Mutations in a minibinder against desiccation-related protein At2g46140

A tyrosine on a strand of the target, the plant desiccation-related protein At2g46140, marks the site studied here, a largely hydrophobic surface with a few charged residues. The binder is a helical protein of 82 residues. Binding has not been measured; all structures and outcomes are computed predictions.

Target sequence: MASADEKVVEEKASVISSLLDKAKGFFAEKLANIPTPEATVDDVDFKGVTRDGVDYHAKVSVKNPYSQSIPICQISYILKSATRTIASGTIPDPGSLVGSGTTVLDVPVKVAYSIAVSLMKDMCTDWDIDYQLDIGLTFDIPVVGDITIPVSTQGEIKLPSLRDFF

Starting binder sequence: GKLSKKARRALIIAGFLLAAVIEAMGVDDFEKYEADESLSAQEKMERFLEDAIRKLKRKGKEGPILRAAEYAYRLLKFARNQ

Predicted complex (target, then binder):
């Protein structure tokens, strides 16, 4: 049974997923010959715990092929474990890309407490976290306008057996 | 600084375990440590977990939350020593 937090996260993820799907189709078809920023997810790290939930951040390196600074309109993300959405959000006005260079962006990813607890209960039966992080970067490209570039990363974190220690 | 890959993974796991302990103990119990600016971020989490473990043992509450707190504590200590 989904919690209220899970419903909100899933609703946000649906909107973001639609954006990413449209961006992938448009990007592949219309922009094959236009230089576009290249993005990779470098790291996903634990940042801390606050009243609102567990904070992680993803470092995203973005190479700007243009000599001009490029404004970033927004950053959107969806974090999944297996098929289950565990975080989603949009960061407005995250700055700009330096001209002719690489900019490292910090993408804050917040997991609500109720969702983190629910995920951890699933971990107790399997002890592996398979995750996928999908990020949409929307740039204001010269002449072209707003373009969303999807970037993804995935991984697995294996826990030591708790039975061996308890 | 430069954290090892193992330390970073340990902290990621500790975050989820800590969330479960905070949910069980109450966010107000965690916030008293969070508000203490004399403590580093990791010290805040370690002190909260020490307190939670003590409280759970005193009440005789063996179970998943106590195990999660103990494991989270060990993961934080492991990450600090890397």
């Amino acid at each position: 049974m989904a919690s209220a937090d899970e419903k909100v996260v899933e609703e946000k993820a649906s909107v973001i997923s639609s954006l990413l799907d449209k961006a992938k189709g448009f990007f592949a078809e219309k922009l094959a010959n236009i230089p576009t920023p290249e993005a990779t997810v470098d790291d996903v790290d634990f940042k801390g715990v606050t009243r609102d939930g567990v904070d992680y951040h993803a470092k995203v390196s973005v190479k700007n092929p243009y000599s001009q600074s490029i404004p970033i309109c927004q950053i959107s993300y969806i974090l999944k474990s297996a098929t289950r959405t565990i975080a989603s959000g949009t960061i407005p006005d995250p700055g700009s890309l330096v001209g002719s260079g690489t900019t490292v962006l910090d993408v804050p990813v917040k997991v609500a407490y109720s969702i983190a607890v629910s995920l951890m209960k699933d971990m107790c039966t399997d002890w592996d976290i398979d995750y996928q992080l999908d990020i949409g970067l929307t740039f204001d490209i010269p002449v072209v306008g707003d373009i969303t570039i999807p970037v993804s990363t995935q991984g697995e974190i294996k826990l030591p057996s708790l039975r061996d220690f308890f | 600084g430069k954290l090892s890959k193992k330390a970073r993974r340990a902290l990621i796991i500790a975050g989820f375990l800590l969330a479960a302990v905070i949910e069980a103990m109450g966010v107000d119990d965690f916030e008293k440590y969070e508000a203490d600016e004399s403590l580093s971020a990791q010290e805040k989490m370690e002190r909260f977990l020490e307190d939670a473990i003590r409280k759970l043992k005193r009440k005789g509450k063996e179970g998943p939350i106590l195990r999660a707190a103990e494991y989270a504590y060990r993961l934080l200590k492991f990450a600090r020593n890397q």

That tyrosine is target Tyr56, and binder helix 1 lies against it. Helix 2 meets target Val49, Arg51 and Tyr113, helix 3 touches target Phe46, and helix 4 reaches the target's C-terminal stretch. Each variant is made from the best design so far, called the working design.

(1) With methionine in place of Leu11 and aspartate in place of Phe16, both in helix 1, the binder ranks worse. Leu11 rests on target Phe46, and Phe16 on target Tyr56, Ala116 and Leu119. The variant cannot be placed reliably. Burying a charge at position 16 is a likely cost, though the two mutations are not tested separately.

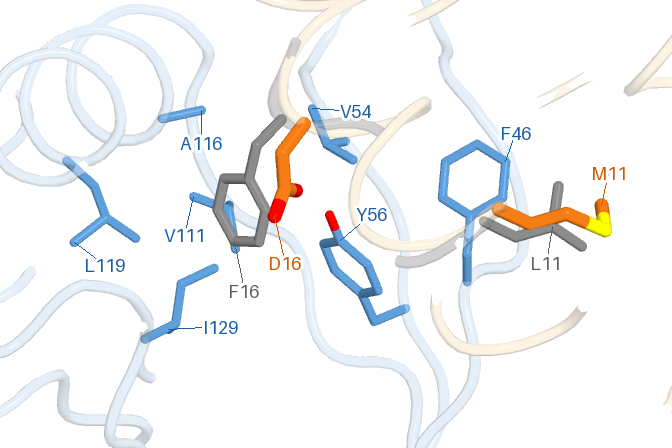
Aspartate in place of Phe16 and methionine in place of Leu11, overlaid on the earlier pose, with old side chains gray, new ones orange and target residues, including Phe46 and Tyr56, blue. Only one of the repeated predictions is pictured each time, with dashes for its possible hydrogen bonds; the text goes by what most predictions agree on, which may be fewer bonds.

(2) Leucine in place of Phe16 leaves predicted affinity about the same. The smaller side chain keeps target Ala116 but loses Tyr56 and Leu119, while binder Arg74 gains target Leu162. An aromatic ring appears dispensable here, but the working design is unchanged.

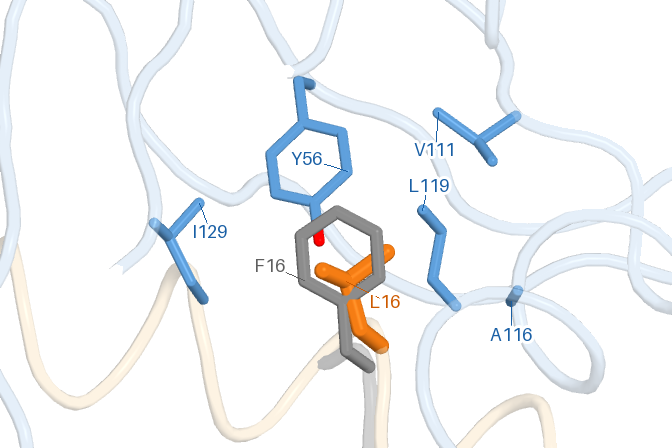
Leucine in place of Phe16, near target Tyr56, Ala116 and Leu119.

(3) Valine in place of Ile12, in helix 1, ranks level with the working design and is not adopted. Both residues lie against target Tyr56 and make a backbone hydrogen bond to it. Valine exchanges target Ile157 for Asp45, apparently an even trade.

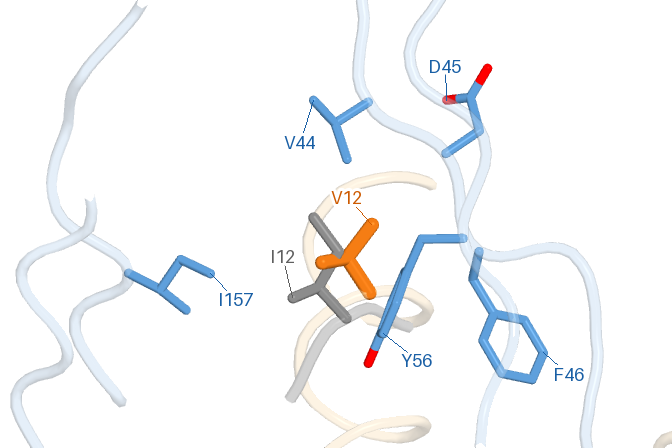
Valine in place of Ile12, near target Asp45, Tyr56 and Ile157.

(4) Glutamate in place of Asp29 and tyrosine in place of Phe30, in helix 2, make no appreciable difference in silico. Neither acid at position 29 has a lasting target contact, and either ring at position 30 covers target Val49. These conservative mutations are not carried forward.

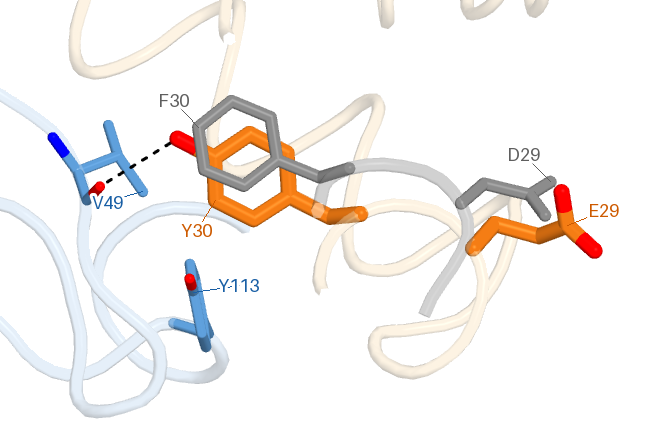
Tyrosine in place of Phe30 and glutamate in place of Asp29, with target Val49 and Tyr113.

(5) With lysine in place of Phe16 and isoleucine in place of Ala19, predicted affinity decreases sharply. Phe16 occupies a hydrophobic patch and Ala19 sits against target Tyr113, but the variant has no dependable pose for comparison. A buried charge, crowding at position 19, or both could be responsible.

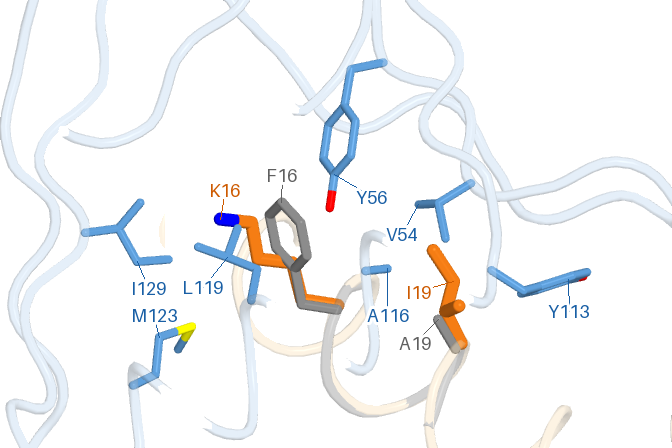
Lysine in place of Phe16 and isoleucine in place of Ala19, overlaid on the earlier pose near target Tyr56, Tyr113 and Ala116.

(6) Glycine in place of Glu23, in helix 1, ranks far better and enters the working design. The glutamate presses against target Val117, whereas glycine only grazes Val117 and Tyr113, and binder Ala20 gains target Ala116. Removing a charged side chain from this nonpolar surface probably lets the helix settle closer.

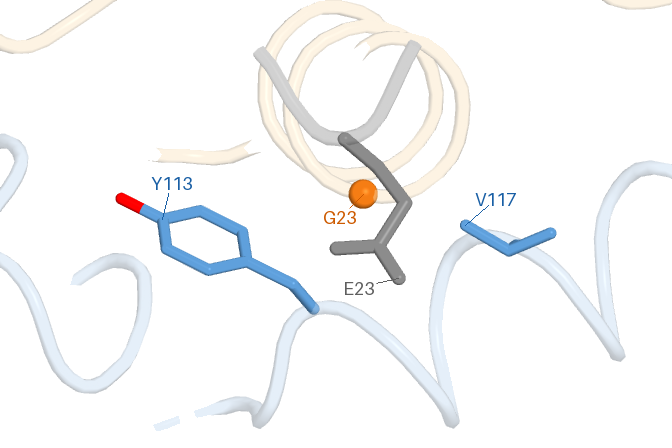
Glycine in place of Glu23, near target Tyr113 and Val117.

(7) Valine in place of Ile12, now alongside Gly23, outperforms the working design in silico and is kept. Both residues touch target Asp45 and Tyr56 and make the backbone hydrogen bond, so local contacts do not explain the gain. Elsewhere, binder Ala68 picks up target Trp127. The contrast with variant 3 suggests that the shorter side chain pays off only once Glu23 is gone.

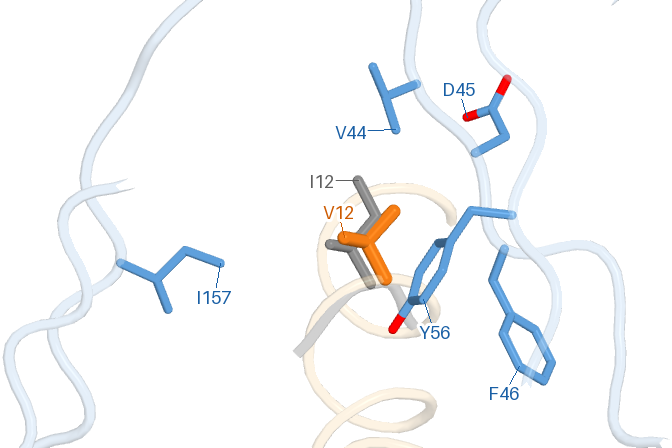
Valine in place of Ile12, with target Val44, Asp45 and Tyr56.

(8) Proline in place of Gly15 in helix 1, with histidine in place of Met45 in helix 3, is expected to hurt. Proline meets target Phe46, which glycine only skims, but histidine gives up methionine's contact with that ring and merely brushes target Val49. Binder Leu11 also loses Phe46, and binder Arg8 loses its salt bridges to target Asp43 and Asp45. Proline may distort the helix, although the more polar histidine could share the blame.

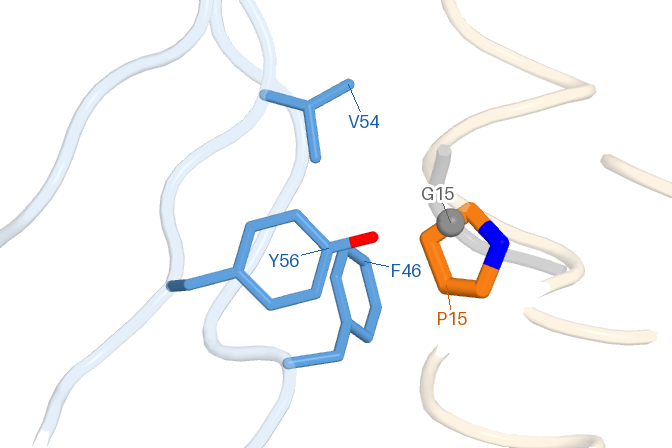
Proline in place of Gly15, near target Phe46, Val54 and Tyr56.

(9) Threonine in place of Gly15 ranks about the same, so glycine stays. Threonine contacts target Phe46 and hydrogen-bonds to Tyr56. However, binder Phe16 trades target Ala116 and Ile129 for Val111, and binder Leu18 loses target Val49. The gains and losses seem to cancel.

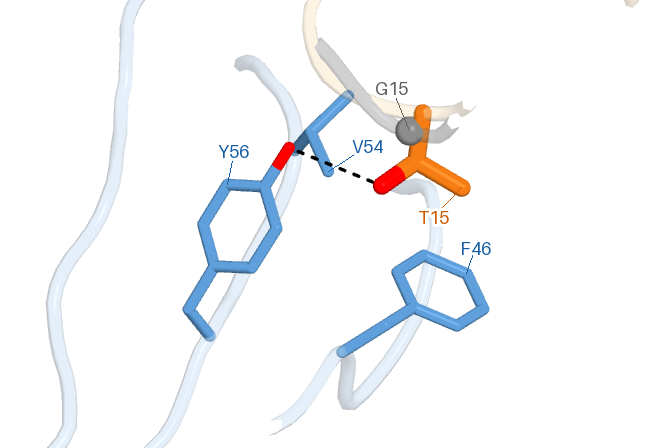
Threonine in place of Gly15, near target Phe46, Val54 and Tyr56.

(10) A variant with aspartate in place of Leu11 and serine in place of Glu31 underperforms by a wide margin in silico. Aspartate still lies on target Phe46, setting a charge against a nonpolar ring. In helix 2, serine loses the glutamate's packing and salt bridge with target Arg51, and binder Val12 also leaves target Asp45. Either mutation could account for the drop.

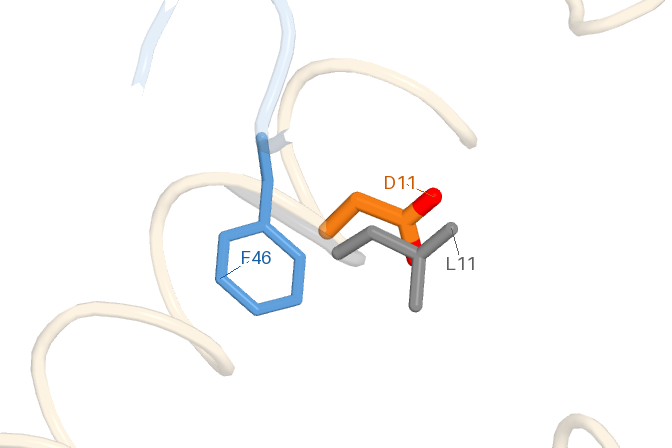
Aspartate in place of Leu11, beside target Phe46.

(11) With leucine in place of Phe16 and tryptophan in place of Arg74, predicted affinity increases, and both join the working design. Position 16 keeps its current backbone hydrogen bond to target Tyr56, but its side chain moves from target Ala116, Leu119, Met120 and Ile129 to Tyr56, Ile86 and Val111. In helix 4, position 74 moves from target Phe166 to Pro160 and Phe165, natural partners for an indole ring. Binder Arg9 gains target Gly155, and binder Val12 exchanges target Asp45 for Val44 and Tyr131, while binder Leu11 and Leu18 release target Phe46 and Val49. Helix 1 thus appears to reseat. Leucine alone is neutral in variant 2, but on a different background, so neither mutation can take sole credit.

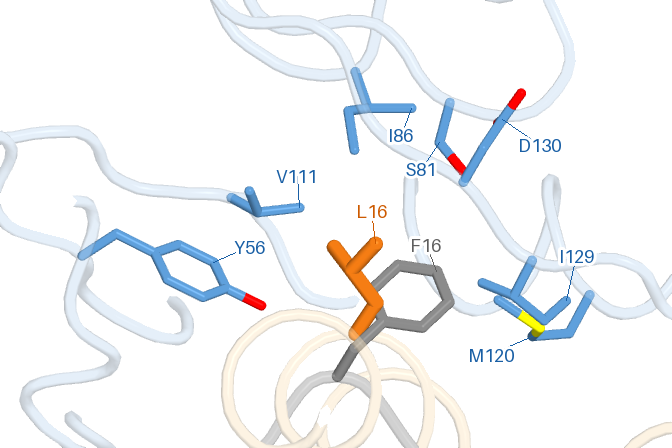
Leucine in place of Phe16, among target Tyr56, Ile86, Val111, Met120 and Ile129.

(12) Leucine in place of Met45 is expected to have little effect and is not adopted. Methionine rests on target Phe46, while the shorter leucine only just reaches Phe46 and Val49. Close packing from helix 3 seems to matter little here.

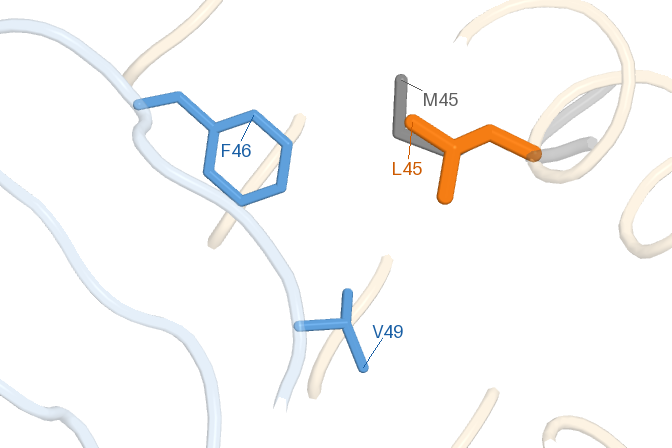
Leucine in place of Met45, near target Phe46 and Val49.

(13) Valine in place of Leu16 ranks far worse. It keeps the contacts with target Tyr56 but loses Ile86 and Val111, probably because it is too short; its branching also suits a helix less well. Helix 1 reverts to its earlier contacts, regaining target Asp45, Phe46 and Val49 but losing Val44, Tyr131 and Gly155.

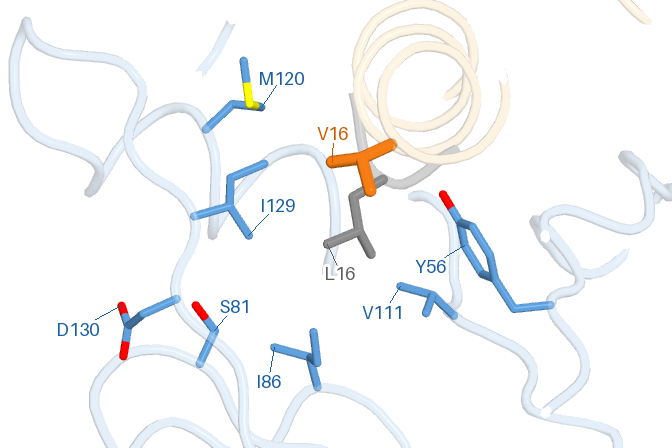
Valine in place of Leu16, among target Tyr56, Ile86 and Val111.

(14) Tyrosine in place of Lys6 in helix 1 and leucine in place of Pro64 in helix 4 together underperform in silico. Tyrosine loses the lysine's glancing contact with target Ile157, and position 64 shifts from target Lys121 to Met120 and Trp127. Binder Arg9 gains a hydrogen bond to the backbone of target Glu156, but helix 1 again leaves target Val44, Tyr131 and Gly155. That loss may outweigh the new contacts, whichever mutation causes it.

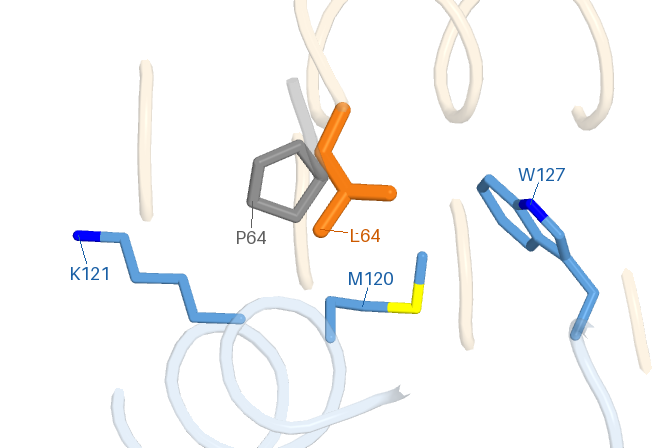
Leucine in place of Pro64, near target Met120, Lys121 and Trp127.

(15) With alanine in place of Val27, in helix 2, predicted affinity decreases. Valine fits against target Arg51 and Tyr113, and a lone methyl group seems too small to hold either. Binder Ile13 gains target Leu159, but helix 1 slips back from target Val44, Tyr131 and Gly155 to Asp45 and Phe46.

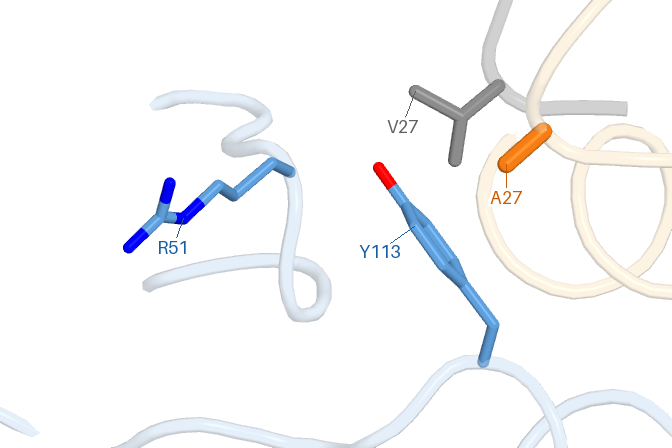
Alanine in place of Val27, near target Arg51 and Tyr113.

(16) Tryptophan in place of Tyr73, in helix 4, leaves the ranking essentially unchanged. Either ring lies against target Phe166, and the larger one finds no new partner. Tyrosine stays.

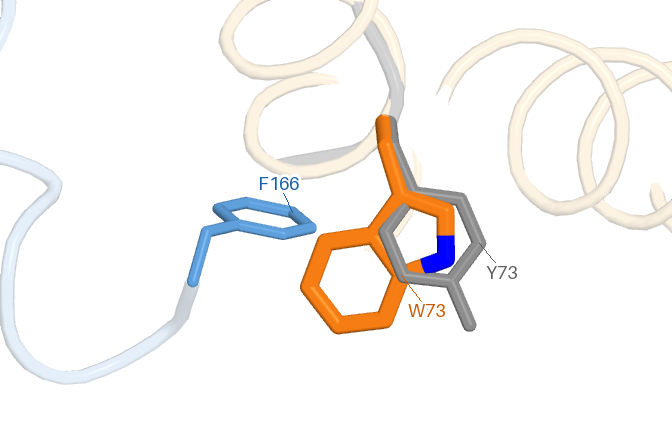
Tryptophan in place of Tyr73, beside target Phe166.

(17) Glycine in place of Arg67, in helix 4, is expected to hurt. Arginine lies along target Trp127, whose ring suits a long, positively charged side chain. Glycine removes that contact and may loosen the helix. The helix 1 contacts with target Val44, Tyr131 and Gly155 disappear too.

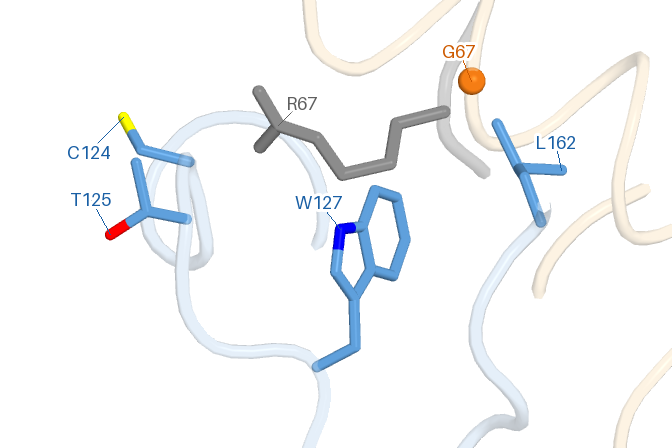
Glycine in place of Arg67, near target Cys124, Trp127 and Leu162.

(18) Tryptophan in place of Asp28, in helix 2, ranks worse. The aspartate forms a salt bridge with target Arg51, while tryptophan makes no stable target contact. The missing charge pair is the likely cause, and helix 1 again loses target Val44, Tyr131 and Gly155.

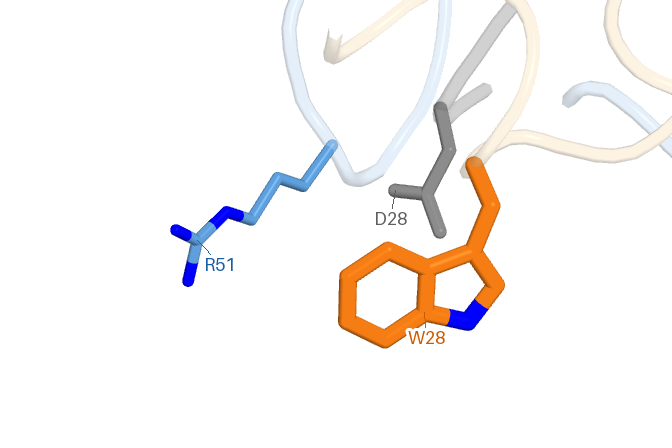
Tryptophan in place of Asp28, beside target Arg51.

The best design overall is variant 11, with valine in place of Ile12, leucine in place of Phe16, glycine in place of Glu23 and tryptophan in place of Arg74. It ranks far better than the start, and its interface is predicted with confidence.

Final binder sequence: GKLSKKARRALVIAGLLLAAVIGAMGVDDFEKYEADESLSAQEKMERFLEDAIRKLKRKGKEGPILRAAEYAYWLLKFARNQ

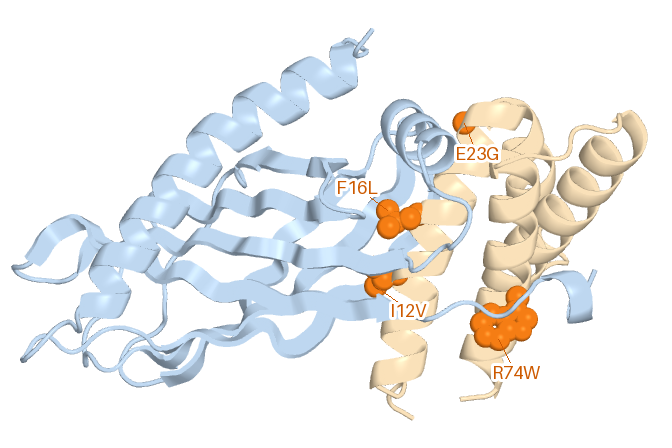
The final complex, with the target pale blue, the binder pale orange and side chains that differ from the start as orange spheres.

The predictions favor a binder whose helix 1 lays a closely fitted nonpolar face across target Tyr56. Valine suits position 12, and position 16 needs a hydrophobic side chain with at least the reach of leucine, which extends to target Ile86 and Val111. Small residues at 19, 20 and 23 face the target helix bearing Tyr113, Ala116 and Val117, with glycine at 23 giving the largest predicted gain.

Around this core, the favored design pairs binder Arg8 with target Asp43 and Asp45, and surrounds target Arg51 with binder Val27, Asp28 and Glu31. In helix 4, it sets binder Arg67 on target Trp127, and aromatic residues at 71, 73 and 74 against the target's hydrophobic C-terminal stretch. Binder positions 29, 30, 45 and 73 tolerate conservative mutations.

The predictions disfavor shortening binder Leu16, Val27 or Arg67 and giving up the salt bridge of Asp28. Charges at 11 or 16, proline at 15, bulk at 19 and loss of Glu31 are also best avoided, although that evidence comes only from paired mutations.